Mutating a helical minibinder against a mycobacterial ricin B lectin domain protein

The starting design was a 64-residue minibinder that laid two helices across strands and loops of its target, a ricin B lectin domain-containing protein from Mycobacteriaceae. All structures and binding effects here were computed, not measured.

Target sequence: MSVTVPAGIQEHTRVVRLQGGGLRFLDVVDGRIVTRPFGAVDAQHWRIVDIGGGLCVVEQVSSGRLLDTTGNRAVIRPRRDDDSQRWRLEDLGGGFVTLEQVSSGRFLEAGVDGDFPVVTRPPGDNEQTWRLGDP

Starting binder: MAKFSSSKRKKKRLKRILEKWFRDVLKDAFKEANEASPDNAAEQIAYVKKLLKDLMKNWKKASQ

Modelled complex:
Amino acid sequence: MSVTVPAGIQEHTRVVRLQGGGLRFLDVVDGRIVTRPFGAVDAQHWRIVDIGGGLCVVEQVSSGRLLDTTGNRAVIRPRRDDDSQRWRLEDLGGGFVTLEQVSSGRFLEAGVDGDFPVVTRPPGDNEQTWRLGDP
Amino acid sequence: MAKFSSSKRKKKRLKRILEKWFRDVLKDAFKEANEASPDNAAEQIAYVKKLLKDLMKNWKKASQ
Repeated sequence: MSVTVPAGIQEHTRVVRLQGGGLRFLDVVDGRIVTRPFGAVDAQHWRIVDIGGGLCVVEQVSSGRLLDTTGNRAVIRPRRDDDSQRWRLEDLGGGFVTLEQVSSGRFLEAGVDGDFPVVTRPPGDNEQTWRLGDP
Repeated sequence: MAKFSSSKRKKKRLKRILEKWFRDVLKDAFKEANEASPDNAAEQIAYVKKLLKDLMKNWKKASQ
């Protein structure tokens, strides 16, 4: 079954969980993105939408909002067609990826302190690797 | 040979990622097991074994 696609763009989506360090998964508390232990909830389900050129948007299934930032802190926001909501996904093998924000050049990183905030930071450090898992 | 060197770097990077991932996962698994069954080592071990089994199945699905 072939799919008609506009020139230069081909849409692919996949719903996943994004596992950061340990047994913690990308999640949201009060609009702030954190990692939390596994939960049987849609809040930890993310739709990765391929928008071409190695880029994607990352949508939280439960809210329909997109991964974005305020300063260096990861948040969810309504779609606004901004490079702050576009991420370069690099496949490292083994189900592991990195997510580089187009607007900043910084990588999504799982915090290990306090309430486990998710932030963006320059490349090269630990905790910027995420494992794609089944929902 | 840039391609060969890059592939060797990628394999070493993935190995470090996997080693850290397993270490962190085991640490969290035992923490959860202890919180769930603080006075029962057999239950804690069973918890960790089941969790690891589930993680390996999840990994195989993600690799396909």

On binder helix 1, Ile17, Leu18 and Trp21 gathered around target Phe96, Lys20 formed a salt bridge with target Glu127, and Asp28 hydrogen bonded to the backbone of target Leu23. On helix 2, Leu51 and Leu55 rested against that same leucine, and Lys61 met target Asp134. Each mutant was compared with its parent, the best design up to that point.

With Leu51Tyr/Lys61Gln, binding was predicted to weaken sharply. The mutant could not be placed reliably on the target, so there were no new contacts to interpret. Crowding at target Leu23 or the loss of positive charge near target Asp134 may have contributed.

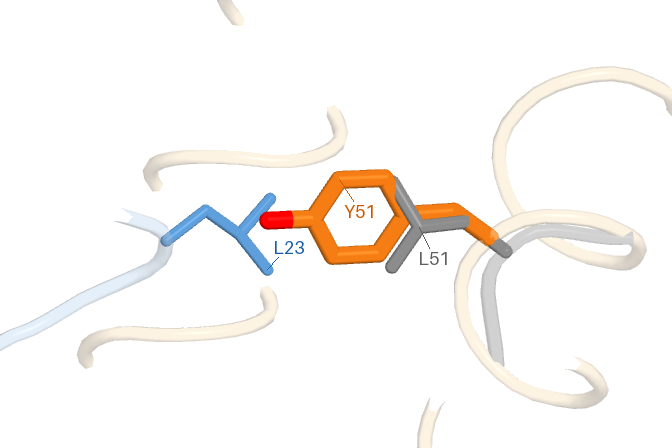
Leu51Tyr overlaid on the parent's pose, with the old side chain in gray, the new one in orange and target Leu23 in blue. These views use one predicted model apiece and draw its polar contacts as dashes; some don't hold up in repeat predictions, and the text doesn't count them.

When the binder took on Trp21Phe/Gln44Leu, its predicted engagement was greatly enhanced, and this became the parent. Phe21 kept the tryptophan's contacts with target Gln19, Phe96 and Arg131, while Leu44 gave target Phe38 a hydrophobic partner where the glutamine had made no lasting contact. The pose also shifted: binder Glu32 reached target Leu23 and Pro37, binder Tyr47 reached target Arg17, and binder Leu51 and Leu55 left target Leu23. This mutant alone could not separate the two mutations.

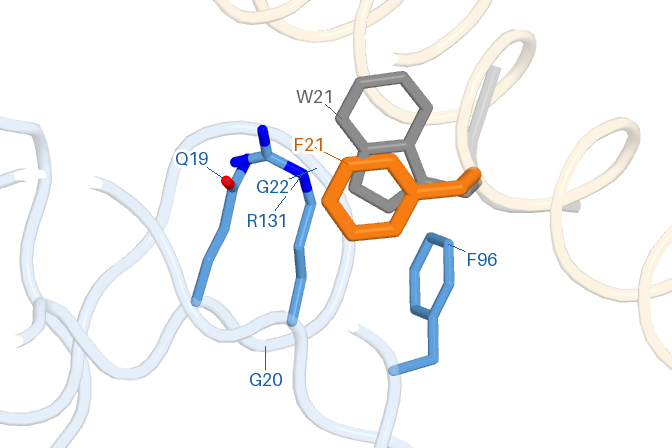
Trp21Phe beside target Gln19, Phe96 and Arg131.

For Arg13Ser, binding was expected to fall below the parent's. The arginine had only grazed target Glu90 and Leu92, but serine made no steady contact, and binder Ile17 and Glu32 lost target Thr129 and Leu23, respectively. A long, positive side chain near Glu90 may have helped hold the helix in place.

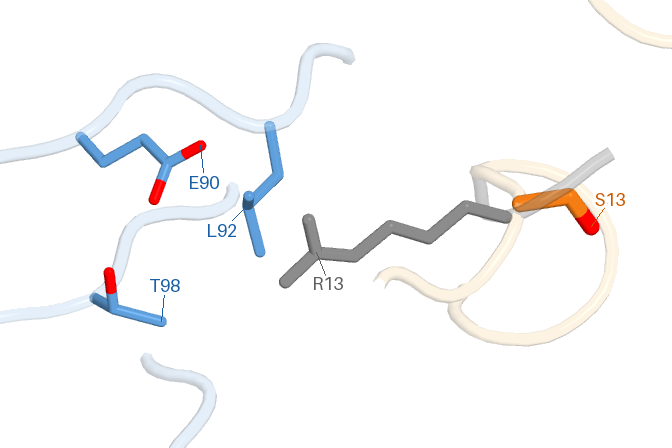
Arg13Ser with target Glu90, Leu92 and Thr98.

Phe21Leu roughly matched the parent in modelled binding and was not kept. Leucine gave up target Gln19 and Arg131 but stayed on target Phe96 and picked up Gly22, suggesting that hydrophobic cover of Phe96 mattered more than an aromatic ring.

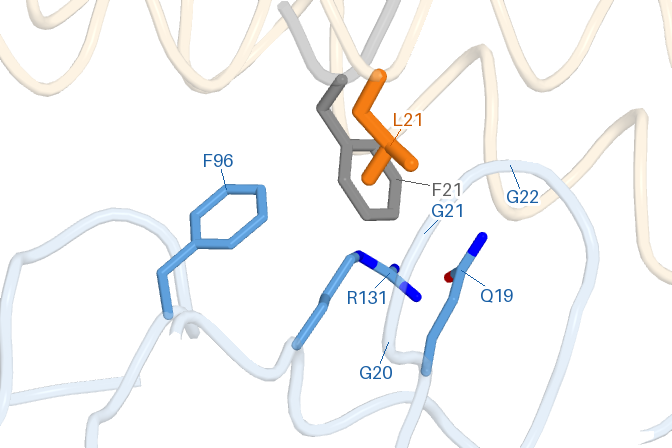
Phe21Leu among target Gln19, Gly22, Phe96 and Arg131.

With Glu32Val, binding was predicted to persist about unchanged, so the parent stayed. Valine held on to target Leu23 and lost Pro37. The negative charge apparently offered little net benefit beside these nonpolar residues.

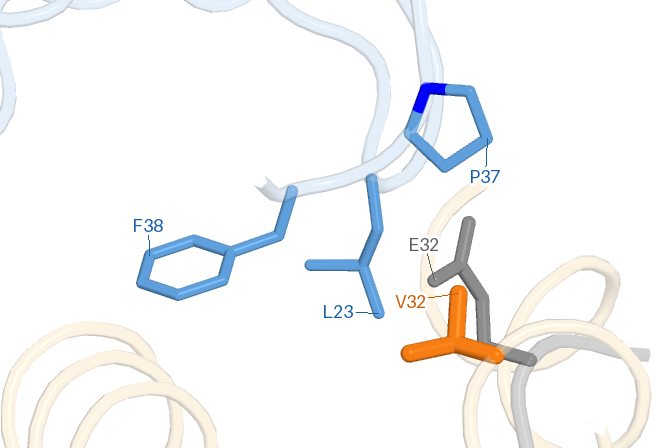
Glu32Val near target Leu23, Pro37 and Phe38.

Taking on Ile17Gln/Asp24Val badly impaired predicted engagement. Gln17 still met target Phe96 and Thr129 but lost Leu92, and it put a polar amide on a largely hydrophobic patch. Val24 touched target Gly22 and removed a like-charge pairing with target Glu127, yet any relief was outweighed. Binder Asp28 also stopped packing against target Leu23.

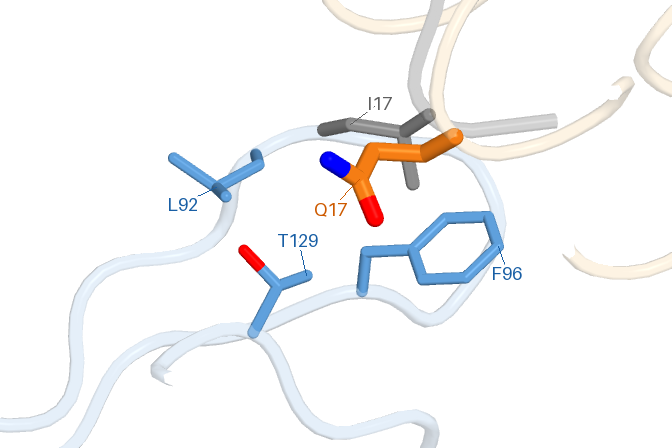
Ile17Gln with target Leu92, Phe96 and Thr129.

For Glu32Gln, binding was expected to increase, and the mutation was carried forward into a new parent. Glutamine kept the packing against target Leu23 and Pro37 and added hydrogen bonds to the backbone of target Leu23 and Phe38. Its amide can donate hydrogen bonds, unlike the side chains of valine or charged glutamate, which plausibly explained the gain. Binder Tyr47 also switched its hydrogen bond from target Arg131 to the backbone of Asp134.

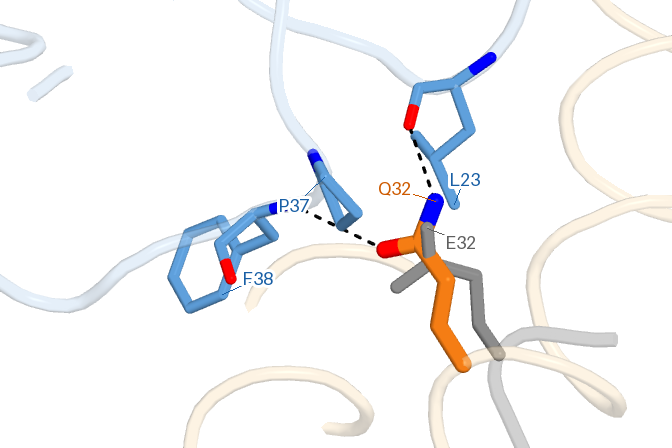
Glu32Gln beside target Leu23, Pro37 and Phe38.

Asn40Gln about equalled the new parent in computed binding and was set aside. Neither side chain made steady contact with the target, consistent with the lack of effect.

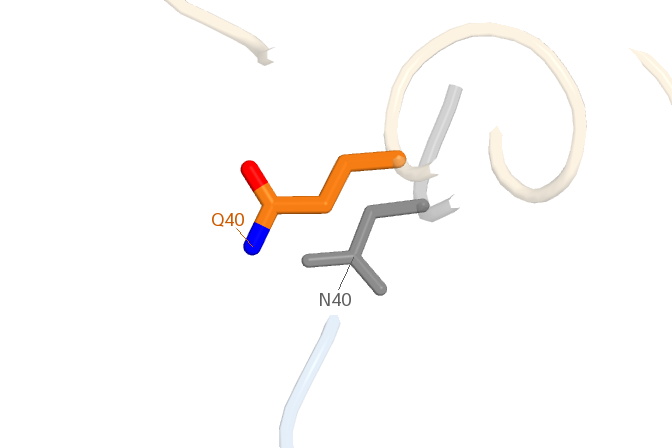
Asn40Gln, with no target residue near enough to draw.

With Ile17Phe/Asp28Thr, binding was predicted to weaken greatly. Phe17 met target Phe96 and Thr129 as isoleucine had, but binder Leu14 lost Phe96 and binder Phe21 lost Thr129, as though the ring had displaced its neighbours. Thr28 touched target Gly22 and Leu23 without the aspartate's backbone hydrogen bond. Either mutation could have been responsible.

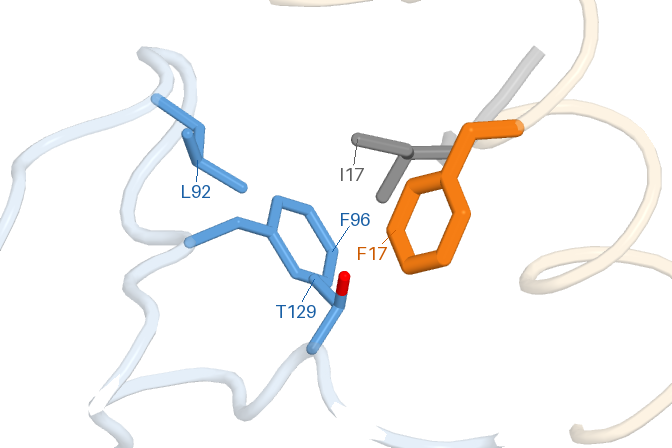
Ile17Phe near target Leu92, Phe96 and Thr129.

When the binder took on Leu44Ile, predicted engagement was preserved, and the parent stayed. Both isomers lay against target Phe38, which seemed indifferent to where the side chain branched.

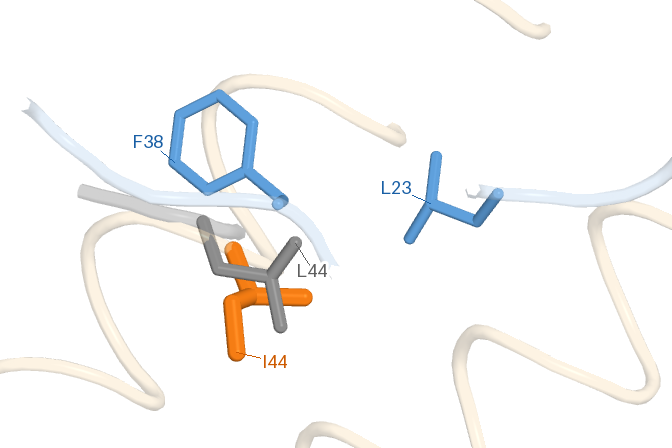
Leu44Ile with target Leu23 and Phe38.

For Tyr47Lys, binding was expected to decrease. The tyrosine had spanned target Arg17, Phe25 and Phe38 while hydrogen bonding to the backbone of Asp134, and lysine kept only Phe38. Binder Gln32 and Leu44 also lost their hold on Phe38, so the ring probably supported the surrounding interface.

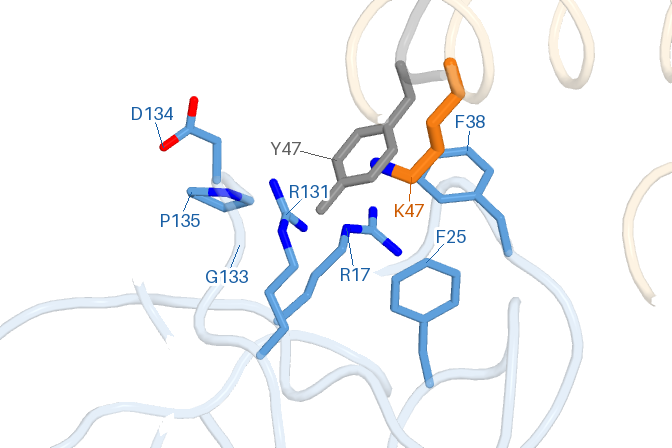
Tyr47Lys among target Arg17, Phe25, Phe38 and Asp134.

Asp24Glu/Ala42Glu came out about even with the parent in modelled binding and was not kept. Glu24 only brushed target Gly22 and Leu23, where aspartate had rested on Gly22, and binder position 42 had no steady partner before or after. Neither change appeared to disturb anything important.

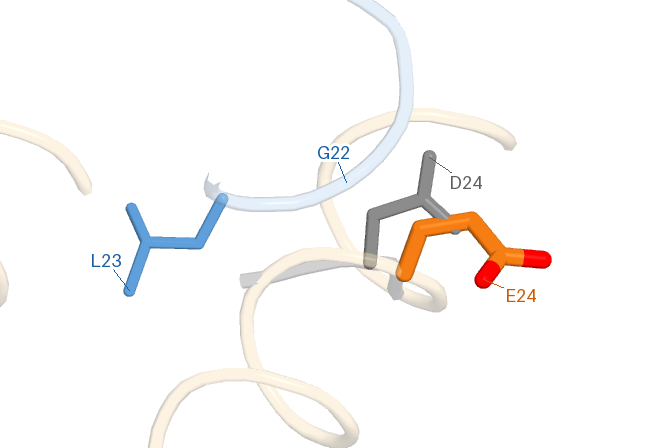
Asp24Glu beside target Gly22 and Leu23.

With Leu18Phe/Leu44Ile, predicted binding held steady, and the parent remained. Phe18 kept target Phe96 and added Gly94, while Ile44 stayed on target Phe38. Binder Asp54 lost its salt bridge to target Arg131 and approached target Asp134, which may have offset the extra packing.

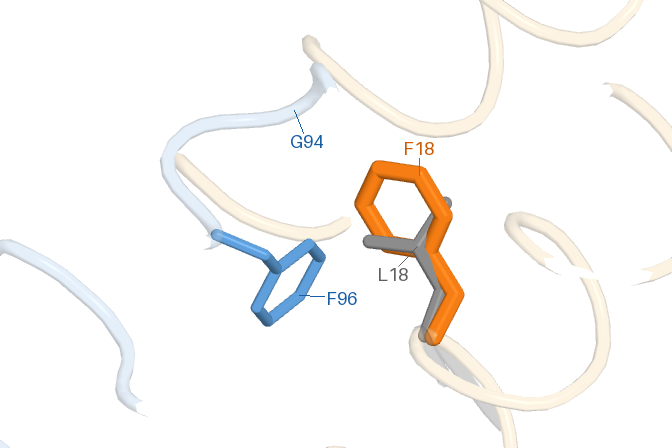
Leu18Phe with target Gly94 and Phe96.

Taking on Gln32Val/Asp54Trp severely impaired predicted engagement. Val32 retained packing against target Leu23 but lost Pro37 and the backbone hydrogen bonds. Trp54 traded the salt bridge with target Arg131 for packing against Arg131 and Gly94, plus a hydrogen bond to the Gly94 backbone. Since valine had earlier only matched glutamate at position 32, losing the glutamine probably explained part of the drop.

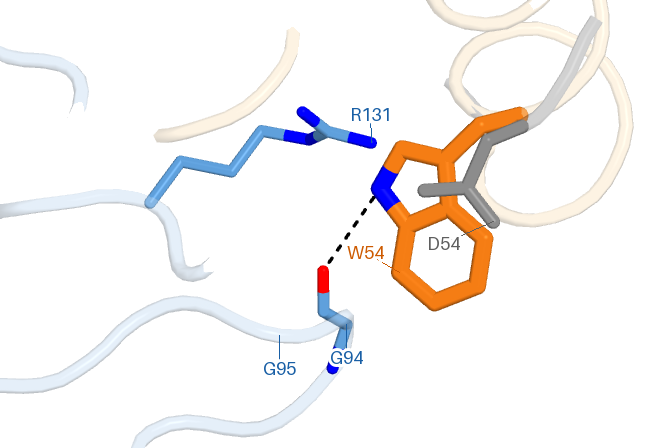
Asp54Trp near target Gly94, Gly95 and Arg131.

Ile17Tyr/Val25Phe left the parent as by far the better predicted binder. Tyr17 kept target Phe96 and Thr129 and hydrogen bonded to the Thr129 backbone, and the binder's new Phe25 settled on target Leu23, which valine had barely reached. However, binder Phe21 lost target Thr129 and binder Tyr47 lost its bond to target Asp134. The same losses had accompanied Phe17, hinting that a ring fitted poorly there, although position 17 was never mutated alone.

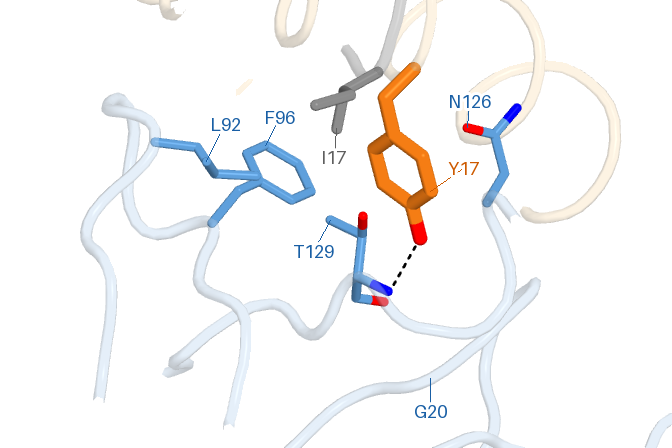
Ile17Tyr beside target Leu92, Phe96 and Thr129.

For the reversion Phe21Trp, binding was expected to stay level, so phenylalanine was retained. Tryptophan added target Gly20, Gly21 and Trp130 to the existing contacts without evident benefit. This pointed to Gln44Leu as the likelier source of the earlier large gain, though the background now included Gln32.

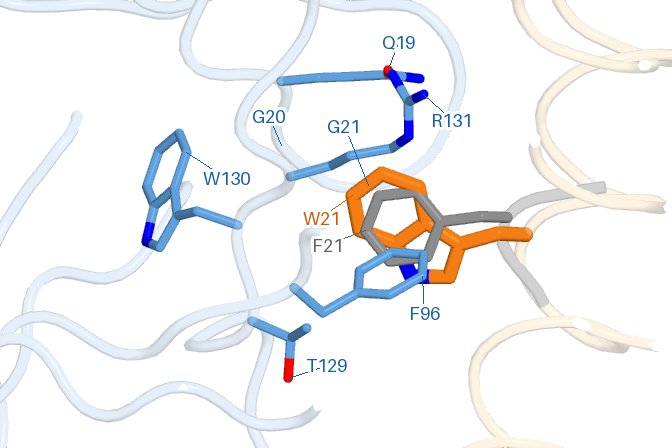
Phe21Trp among target Gln19, Gly20, Gly21, Phe96, Trp130 and Arg131.

With Leu18Trp/Leu44Tyr, binding was predicted to weaken. Trp18 still met target Phe96 and Tyr44 still met target Phe38, but binder Gln32 lost its bond to the Phe38 backbone and binder Asp54 lost its salt bridge to target Arg131. Extra bulk at either site may have pushed these polar partners apart.

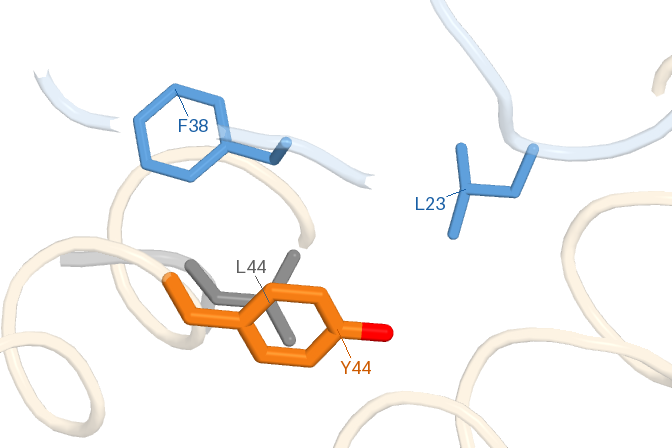
Leu44Tyr with target Leu23 and Phe38.

When the binder took on Tyr47Gln, predicted engagement was greatly impaired. Like lysine, glutamine reached only target Phe38, and binder Gln32 and Leu44 again lost their contacts with that residue. Both mutants suggested a need for the broad tyrosine ring, but the contacts did not explain why glutamine fared worse.

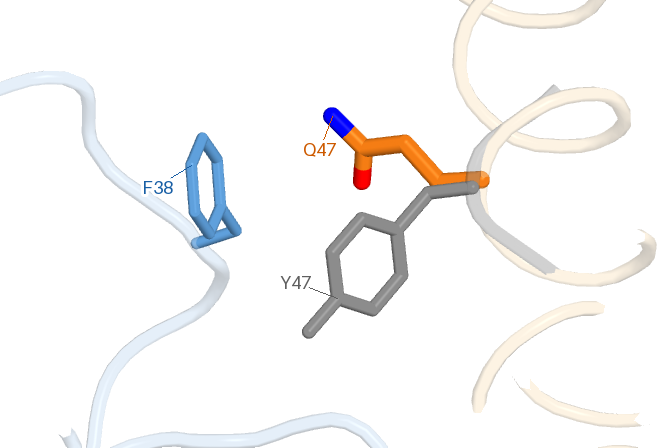
Tyr47Gln beside target Phe38, with the parent overlaid on the mutant's pose.

The best design overall was Trp21Phe/Glu32Gln/Gln44Leu, which had a confidently modelled interface and was predicted to bind far better than the start.

Final binder: MAKFSSSKRKKKRLKRILEKFFRDVLKDAFKQANEASPDNAAELIAYVKKLLKDLMKNWKKASQ

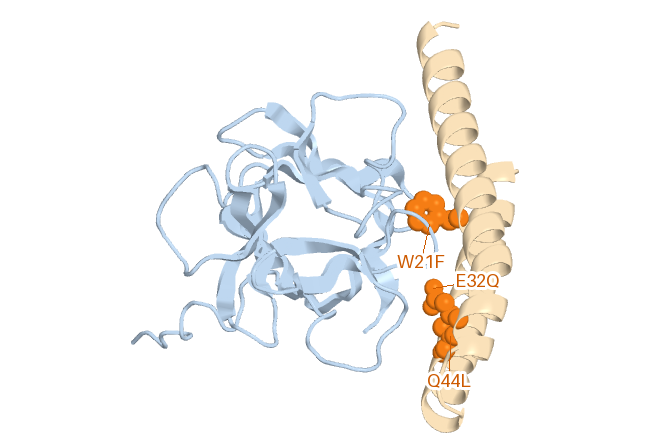
The final complex, with the target in pale blue, the binder in pale orange and the side chains that differ from the start as orange spheres.

The predictions favored a binder that covered two hydrophobic patches and kept its hydrogen bonds to the target's loop backbone. Around target Phe38, they favored leucine or isoleucine at binder position 44, tyrosine at 47 to span target Arg17, Phe25 and Phe38, and glutamine at 32 to bond with the backbone of target Leu23 and Phe38. Around target Phe96, they favored binder Ile17, leucine or phenylalanine at 18, and a hydrophobic residue at 21, where leucine, phenylalanine and tryptophan all served. Binder Arg13 was worth keeping at the edge, while the support for Asp28, Leu51 and Asp54 came only from double mutants. The changes to avoid were flexible polar replacements for Tyr47, serine at 13 and, less certainly, polar or aromatic residues at 17 or large rings at 18 and 44 together.